# Side-chain choices in a minibinder for acetylserotonin O-methyltransferase

The starting design is a 65-residue minibinder with two helices joined by a loop, and the modelling cannot settle how it sits on its target. That target is acetylserotonin O-methyltransferase from a bony vertebrate, possibly just one domain of the enzyme. All structures and outcomes here are computed predictions, and none comes from an experiment.

Target sequence: MRAMHGHTKVAARQVATAFDLSGFTSACDLGGSTGALAYELARQYPGLKVTIFDLPEVIEDAVFFKPHGPEAGQVSFVPGDFFRDTLPEADLYILSKILHNWPDDKVHQLLSRISRSCKPGGGLLVAEQLLDEDKCRPLPALMMSLTMTVLFQGRERSLSEYRSLLQAHGFTDVRAVRTGSTSDAVLATRA

Starting design: SDELLIIFLQIAIPLIQISIYEIKKNSPDDDPEAKFEILQFRELLDFYKDMLPIFIKEYIRRLNQ

Computed backbone of the complex, before any changes:
């Protein structure tokens, strides 16, 4: 867990600063684990309350990653299964390194659940490494895609694939930032 | 399969190391695109190096069942 938290530090900063998120007051980080992205968002946005929604066994180690600054008070943990349990209410939902674990049918299932929970005007932030549209670059993303296929029946996806998935579930105004790290950022608005 | 994943990782680790070496050799020190590509490969390399011994241990455990 501590090594994993360190691995995502650079990517978390770049995702958290990719878009102006100052219009949101509450966020739910679905599968946010030990909170690397949540704490960075809280640091960048002192008025933002972030709920991490993850399995109880994942949350048990969260205390080891709690920072010493005021952002610690902005982040809370709620145990649950985002495929089965009612999602915490928030005006911004976050999927960071989640969708690449899942085949399309599970992605549709999860996005449908988020769409029902996210009120019109709310946001969805997807943090994943984007493939180029020809699916031939960048090579590190292709290698991670193969790993996701072997480990989880998942894959990496292009921006147009994510746009299509999001639009199928009532999300519009899909924007992306290629961060130059191992996670790009895609932001969409619940119509 | 477990075997294919282990073989993939054992090949991928040195290929990533070679890729980083070639980018450094063939690019100016201040090339921002090279720096980004090296960062992406470095993070992937660290991930694979952390995961390979775990997968080998699990593979050996399954052979002994």

Each trial alters the baseline, meaning the best design so far, and is compared with it. Substitutions are always in the binder.

## Trial 1: Asp50 to Glu

What happens when an acidic side chain in helix 2 grows by one carbon, Asp50 to Glu? The substitution is predicted to be harmless, with no gain either. The charge is preserved, but neither version has a reliable placement from which to read contacts. The starting design remains the baseline.

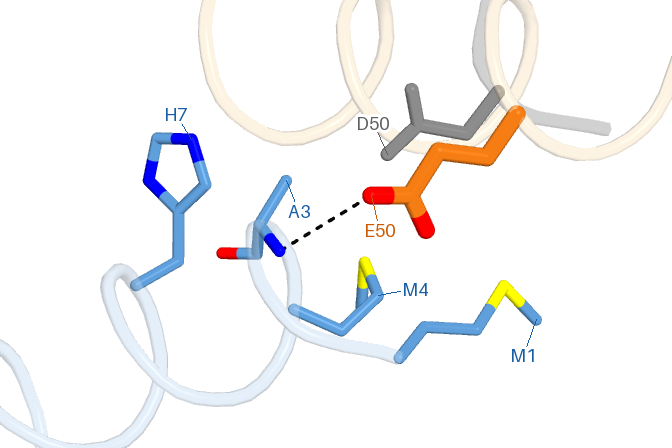
Asp50 to Glu, with the old side chain in gray, the new one in orange, and target Met1, Ala3, Met4 and His7 in blue. Here and below, any dashes link polar atoms that lie close in one sampled model; the text follows the consensus of the predictions, so the two can differ.

## Trial 2: Leu44 to Met and Asp50 to Tyr

How does helix 2 take Leu44 to Met together with Asp50 to Tyr? The pair is predicted to diminish binding and is dropped. Methionine is more flexible than leucine, and tyrosine replaces a charge with a ring. With the binder's position still uncertain, we have no contacts to explain the decline, and either substitution could be responsible.

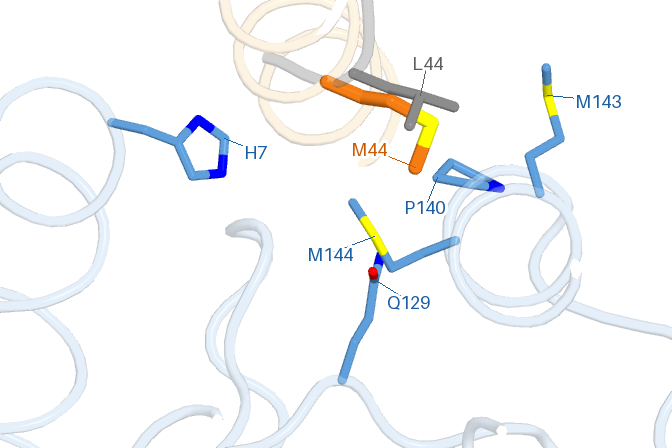
Leu44 to Met, shown with target His7, Gln129, Pro140, Met143 and Met144.

## Trial 3: Tyr48 to Gln

What about trading a ring for a slender amide in helix 2, Tyr48 to Gln? Here it is predicted to be harmful, so tyrosine stays. Neither design docks in a well-defined way, which leaves the structural cause open.

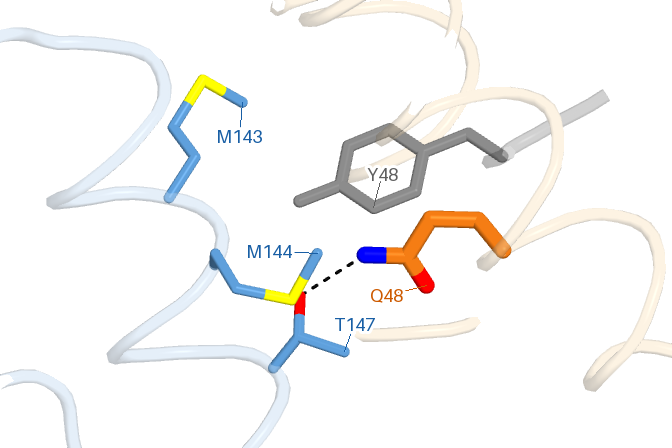
Tyr48 to Gln, shown with target Met143, Met144 and Thr147.

## Trial 4: Leu5 to Lys

What does a positive charge do early in helix 1, Leu5 to Lys? It is predicted to boost binding, and Lys5 enters the baseline. The binder now takes a well-defined position, with Lys5 lying against target Leu151 and hydrogen bonding to that residue's backbone.

Lysine is a hydrocarbon chain tipped with a hydrogen-bond donor. Leucine offers only the hydrocarbon, so the polar tip plausibly helps fix the helix in place.

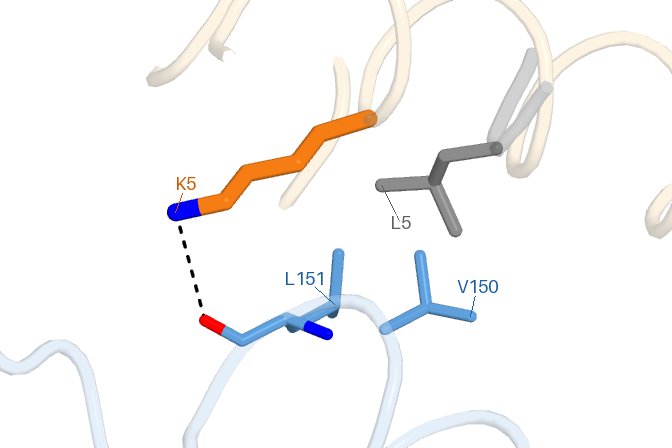
Leu5 to Lys, beside target Val150 and Leu151.

## Trial 5: Tyr48 to Gln

With Lys5 present, how does Tyr48 to Gln fare? This time it is predicted to be helpful, and it is carried forward. Tyr48 rests on target Thr147 and hydrogen bonds to it. Gln48 keeps just the hydrogen bond, while binder Leu44 gains contact with Thr147.

The slimmer side chain may let its neighbor settle closer. Notice that the same substitution is unfavorable in trial 3: its value depends on the rest of the binder.

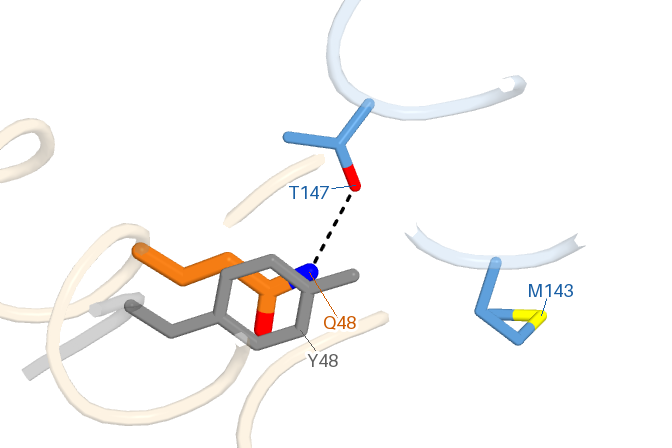
Tyr48 to Gln, beside target Met143 and Thr147.

## Trial 6: Pro28 to Lys

Does the connecting loop respond to Pro28 to Lys? The substitution is predicted to be harmless but offers no advantage, and the baseline stands. Neither residue makes lasting contact with the target, which may be why such different side chains serve about equally.

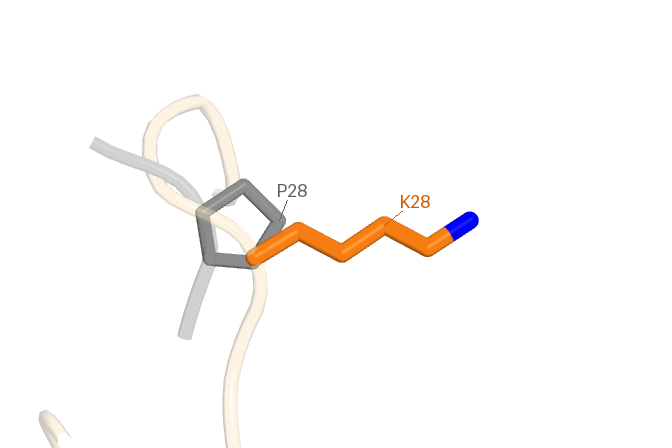
Pro28 to Lys, with no target residue near enough to draw.

## Trial 7: Leu44 to Val and Pro53 to Lys

What follows from Leu44 to Val and Pro53 to Lys, both in helix 2? Predicted binding is about unchanged, and the pair is not kept. Val44 retains leucine's contacts with target Met143 and Met144 but exchanges Thr147 for Pro140, while binder Phe47 gains target Met144. Position 53 has no steady partner in either form. The packing seems rearranged without net benefit.

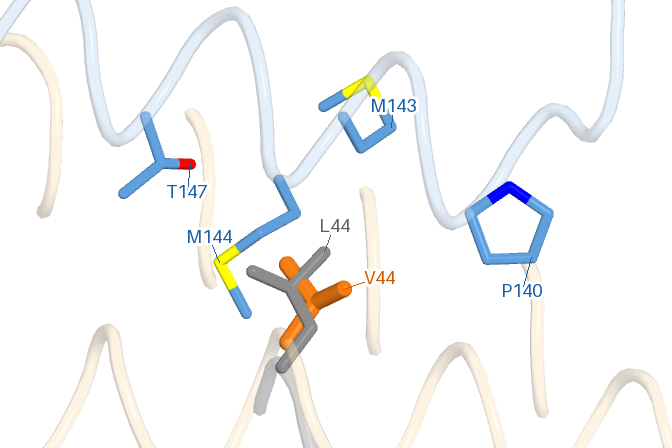
Leu44 to Val, among target Pro140, Met143, Met144 and Thr147.

## Trial 8: Lys5 to Phe

What if helix 1 carries another aromatic ring, Lys5 to Phe? This is predicted to diminish binding sharply, so Lys5 stays. Phenylalanine cannot supply lysine's hydrogen bond to the backbone of target Leu151, and the binder's placement becomes uncertain again. Leucine and phenylalanine both leave it unsettled, suggesting that hydrophobic bulk alone is insufficient here.

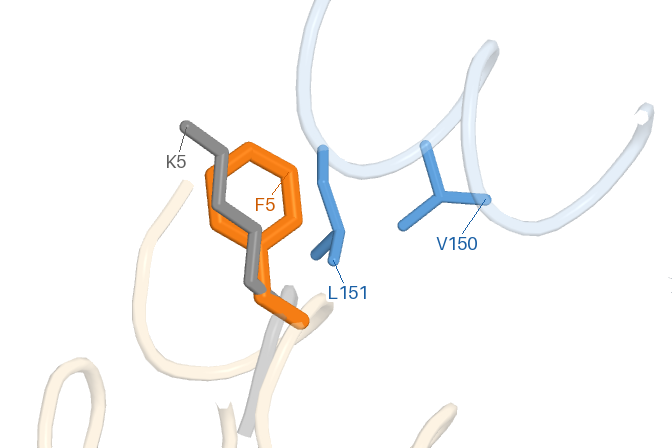
Lys5 to Phe, shown with target Val150 and Leu151.

## Trial 9: Asp50 to Pro

How does helix 2 respond to Asp50 to Pro? The substitution is predicted to be very harmful and is discarded. Neither residue consistently touches the target, so contacts do not explain it. The likely cause is the backbone: proline lacks the amide hydrogen a helix uses, and could distort the stretch carrying binder Phe47, Gln48 and Met51.

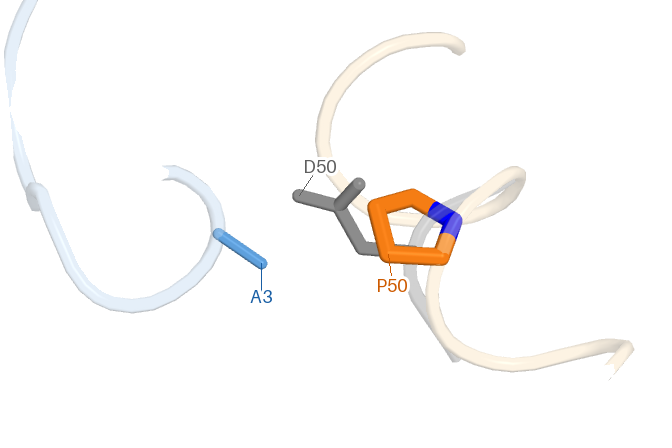
Asp50 to Pro, shown with target Ala3.

## Trial 10: Phe36 to Gln and Phe47 to Trp

What comes of replacing two rings in helix 2, Phe36 to Gln and Phe47 to Trp? Together they are predicted to be harmless, no more, and the baseline holds. Gln36 keeps contact with target Gly180 and adds Ser181, including a backbone hydrogen bond. Trp47 keeps target Thr147, Met148 and Phe152 and also reaches His5 and Leu151.

Elsewhere, binder Glu33 gains a salt bridge to target Arg137, while binder Met51 loses target Leu151. Added contacts, then, need not mean stronger predicted binding.

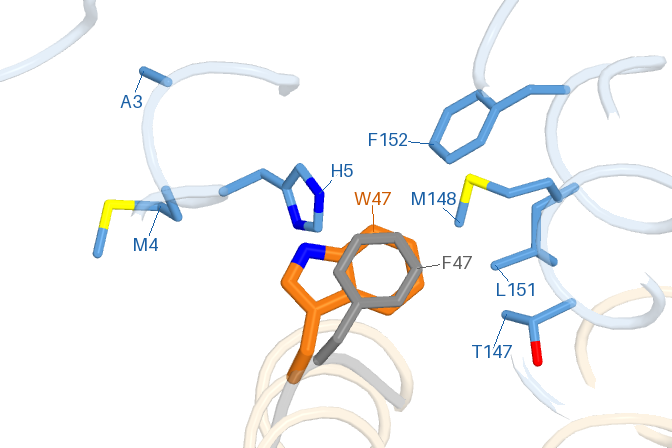
Phe47 to Trp, with target residues including His5, Thr147, Met148, Leu151 and Phe152.

## Trial 11: Leu9 to Ile

What does swapping isomers in helix 1 do, Leu9 to Ile? It is predicted to diminish binding greatly, and leucine is retained. Both residues touch target Leu151, but target Met143 loses binder Ile16 and gains binder Phe41. Isoleucine branches nearer the backbone and may shift how the helices sit, though these modest differences hardly account for so large an effect.

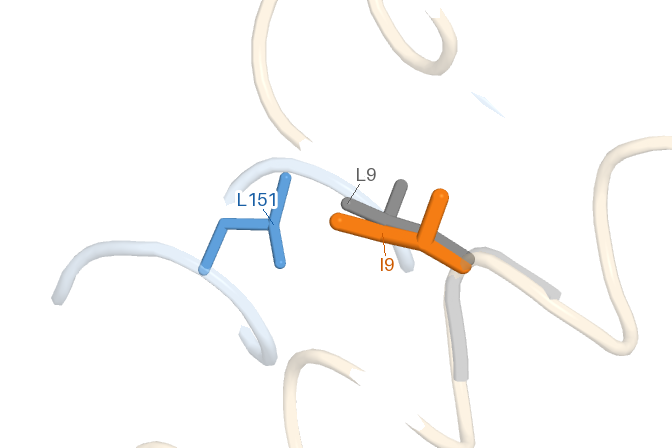
Leu9 to Ile, beside target Leu151.

## Trial 12: Met51 to Ile

How does a branched side chain compare with an unbranched one in helix 2, Met51 to Ile? The substitution is predicted to be harmful and is left out. Met51 touches target Met4 and Leu151, whereas Ile51 touches Leu151 and Phe152. Farther away, binder Gln40 loses its hydrogen bond to the backbone of target Ser181. Perhaps the stiffer isoleucine nudges the whole helix.

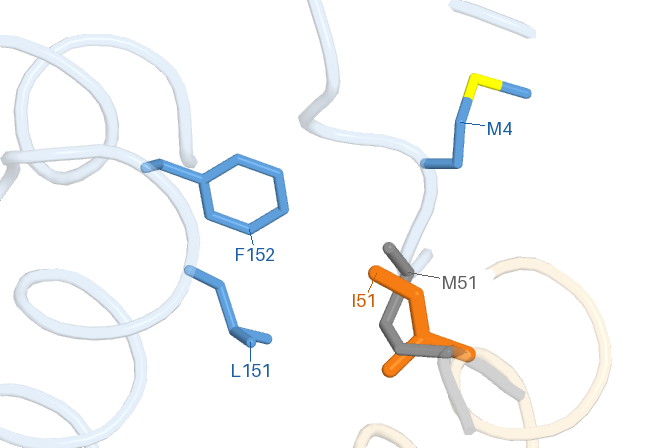
Met51 to Ile, near target Met4, Leu151 and Phe152.

## Trial 13: Phe41 to Leu

And a smaller hydrophobic residue in helix 2, Phe41 to Leu? It is predicted to diminish binding, so the baseline keeps Phe41. The ring spans target Leu139 and Pro140, while leucine reaches only Pro140. Covering this nonpolar patch appears to call for the broader side chain.

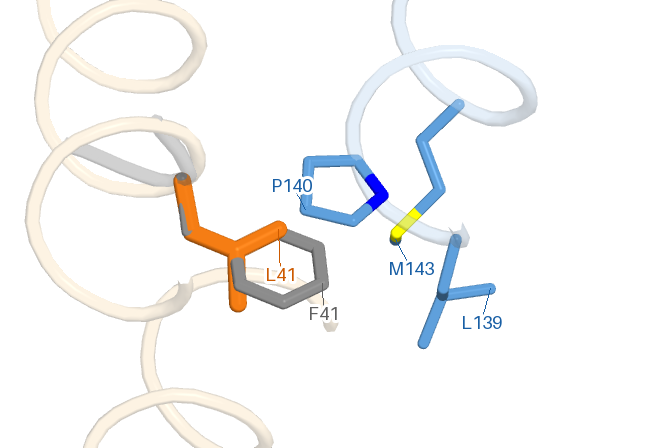
Phe41 to Leu, near target Leu139, Pro140 and Met143.

## Trial 14: Phe8 to Trp

What does a larger ring bring to helix 1, Phe8 to Trp? It is predicted to be harmful, and Phe8 remains. Tryptophan keeps the contacts with target Leu146, Thr147 and Val150, and even adds a hydrogen bond to Thr147.

Its neighbors shift, however. Binder Gln48 replaces Leu44 in packing against target Thr147, and binder Phe47 trades target Phe152 for Met144. Accommodating the ring may cost more than the new bond returns.

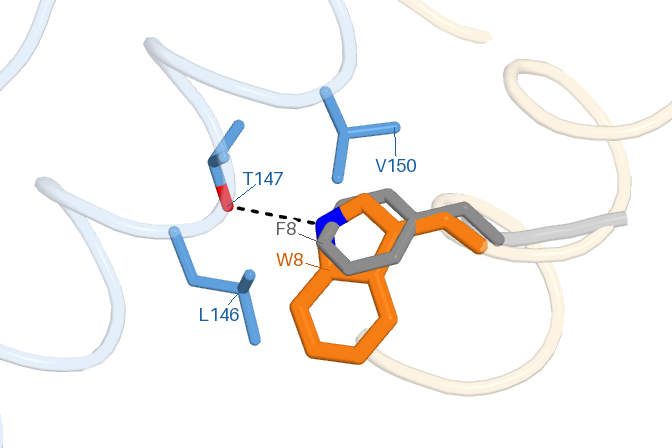
Phe8 to Trp, against target Leu146, Thr147 and Val150.

## Trial 15: Glu43 to Asp and Gln48 to Lys

What happens when helix 2 receives both Glu43 to Asp and Gln48 to Lys? The pair is predicted to diminish binding severely and is rejected. In the baseline, Glu43 forms a salt bridge with target Lys97 and touches and hydrogen bonds to target Thr182, while Gln48 bonds to target Thr147. The variant cannot be placed reliably.

Aspartate may be too short to reach, or lysine may be a poor substitute for a neutral amide. This trial cannot separate the two.

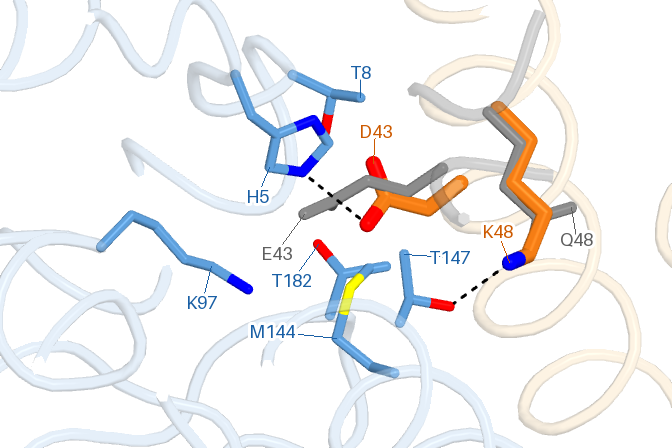
Glu43 to Asp and Gln48 to Lys, with target residues including Lys97, Thr147 and Thr182.

## Trial 16: Phe36 to Ser and Leu44 to Val

What if two side chains in helix 2 shrink, Phe36 to Ser and Leu44 to Val? The combination is predicted to boost binding, and both join the baseline. Where Phe36 leans on target Gly180, Ser36 hydrogen bonds to its backbone. Val44 keeps target Met143 and Met144 but releases Thr147. Binder Leu39 gains target Ser181, binder Phe47 gains target Met144, and binder Gln40 loses target Thr182.

A small hydroxyl plausibly suits the backbone of this target loop. Still, Val44 has a different companion in trial 7 and neither substitution appears alone, so the credit belongs to the pair.

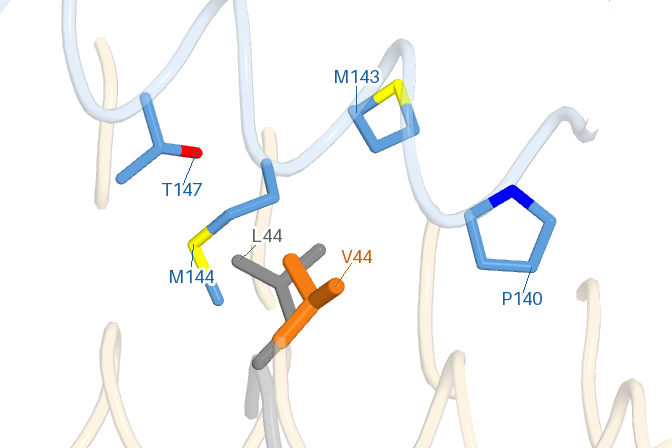
Leu44 to Val, shown with target Pro140, Met143, Met144 and Thr147.

## Trial 17: Leu39 to Glu and Pro53 to Lys

How do two new charges in helix 2 fare, Leu39 to Glu and Pro53 to Lys? They are predicted to be harmful together, and neither is kept. Leu39 lies against target Ser181 and Thr182. Glu39 still touches Thr182 and hydrogen bonds to Ser181, but binder Gln40 loses its bond to that serine's backbone.

Position 53 again has no steady target contact. A disturbance at the target loop is a reasonable guess, though Lys53 cannot be cleared.

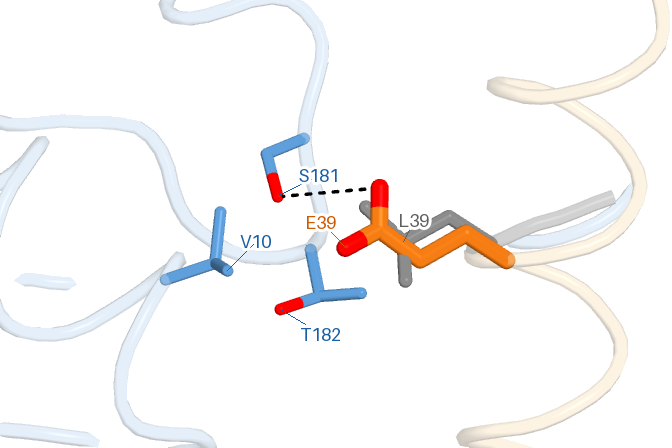
Leu39 to Glu, near target Val10, Ser181 and Thr182.

## Trial 18: Ser19 to Met

What does a longer, nonpolar side chain do in helix 1, Ser19 to Met? It is predicted to be harmless without helping, so the baseline is unchanged. Serine has no lasting partner, whereas methionine reaches target Leu139, and binder Gln40 regains target Thr182. The contact may only just repay the cost of ordering a flexible side chain.

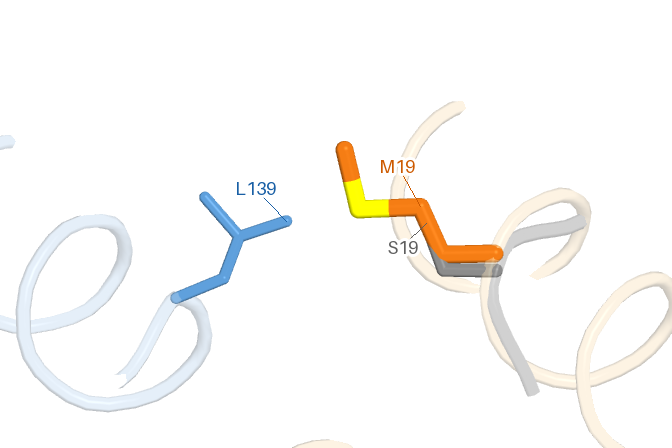
Ser19 to Met, beside target Leu139.

## What does this target want from a binder?

The best design of the series comes from trial 16 and carries Leu5 to Lys, Phe36 to Ser, Leu44 to Val and Tyr48 to Gln. It is predicted to bind far better than the start, and its interface is modelled with confidence.

Final design: SDELKIIFLQIAIPLIQISIYEIKKNSPDDDPEAKSEILQFREVLDFQKDMLPIFIKEYIRRLNQ

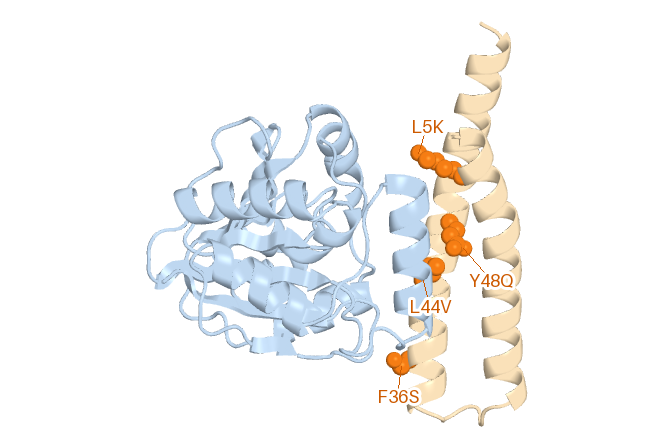
The whole final complex, with the target in pale blue, the binder in pale orange, and side chains that differ from the start as orange spheres.

The predictions favor well-fitted hydrophobic cover for the target's helical stretch from Leu139 to Phe152. The binder supplies Phe8, Leu9 and Ile16 from helix 1, and Phe41, Val44, Phe47, Met51 and Phe55 from helix 2. Shape matters: phenylalanine is preferred over tryptophan at position 8 and over leucine at 41, while leucine at 9 and methionine at 51 both outrank isoleucine.

They also favor polar groups that reach specific partners. Binder Lys5 bonds to the backbone of target Leu151, and with it present, binder Gln48 suits target Thr147. Binder Ser36 and Gln40 bond to the backbone of target Gly180 and Ser181, with binder Leu39 packed alongside, and binder Glu43 pairs with target Lys97. The support for Ser36, Leu39, Glu43 and Val44 comes only from paired substitutions, and Ile16, Gln40 and Phe55 are never varied.

The predictions argue against leucine or phenylalanine at binder position 5, proline at 50, and Asp43 combined with Lys48. They also give little reason to add a contact when it costs a neighboring residue its own.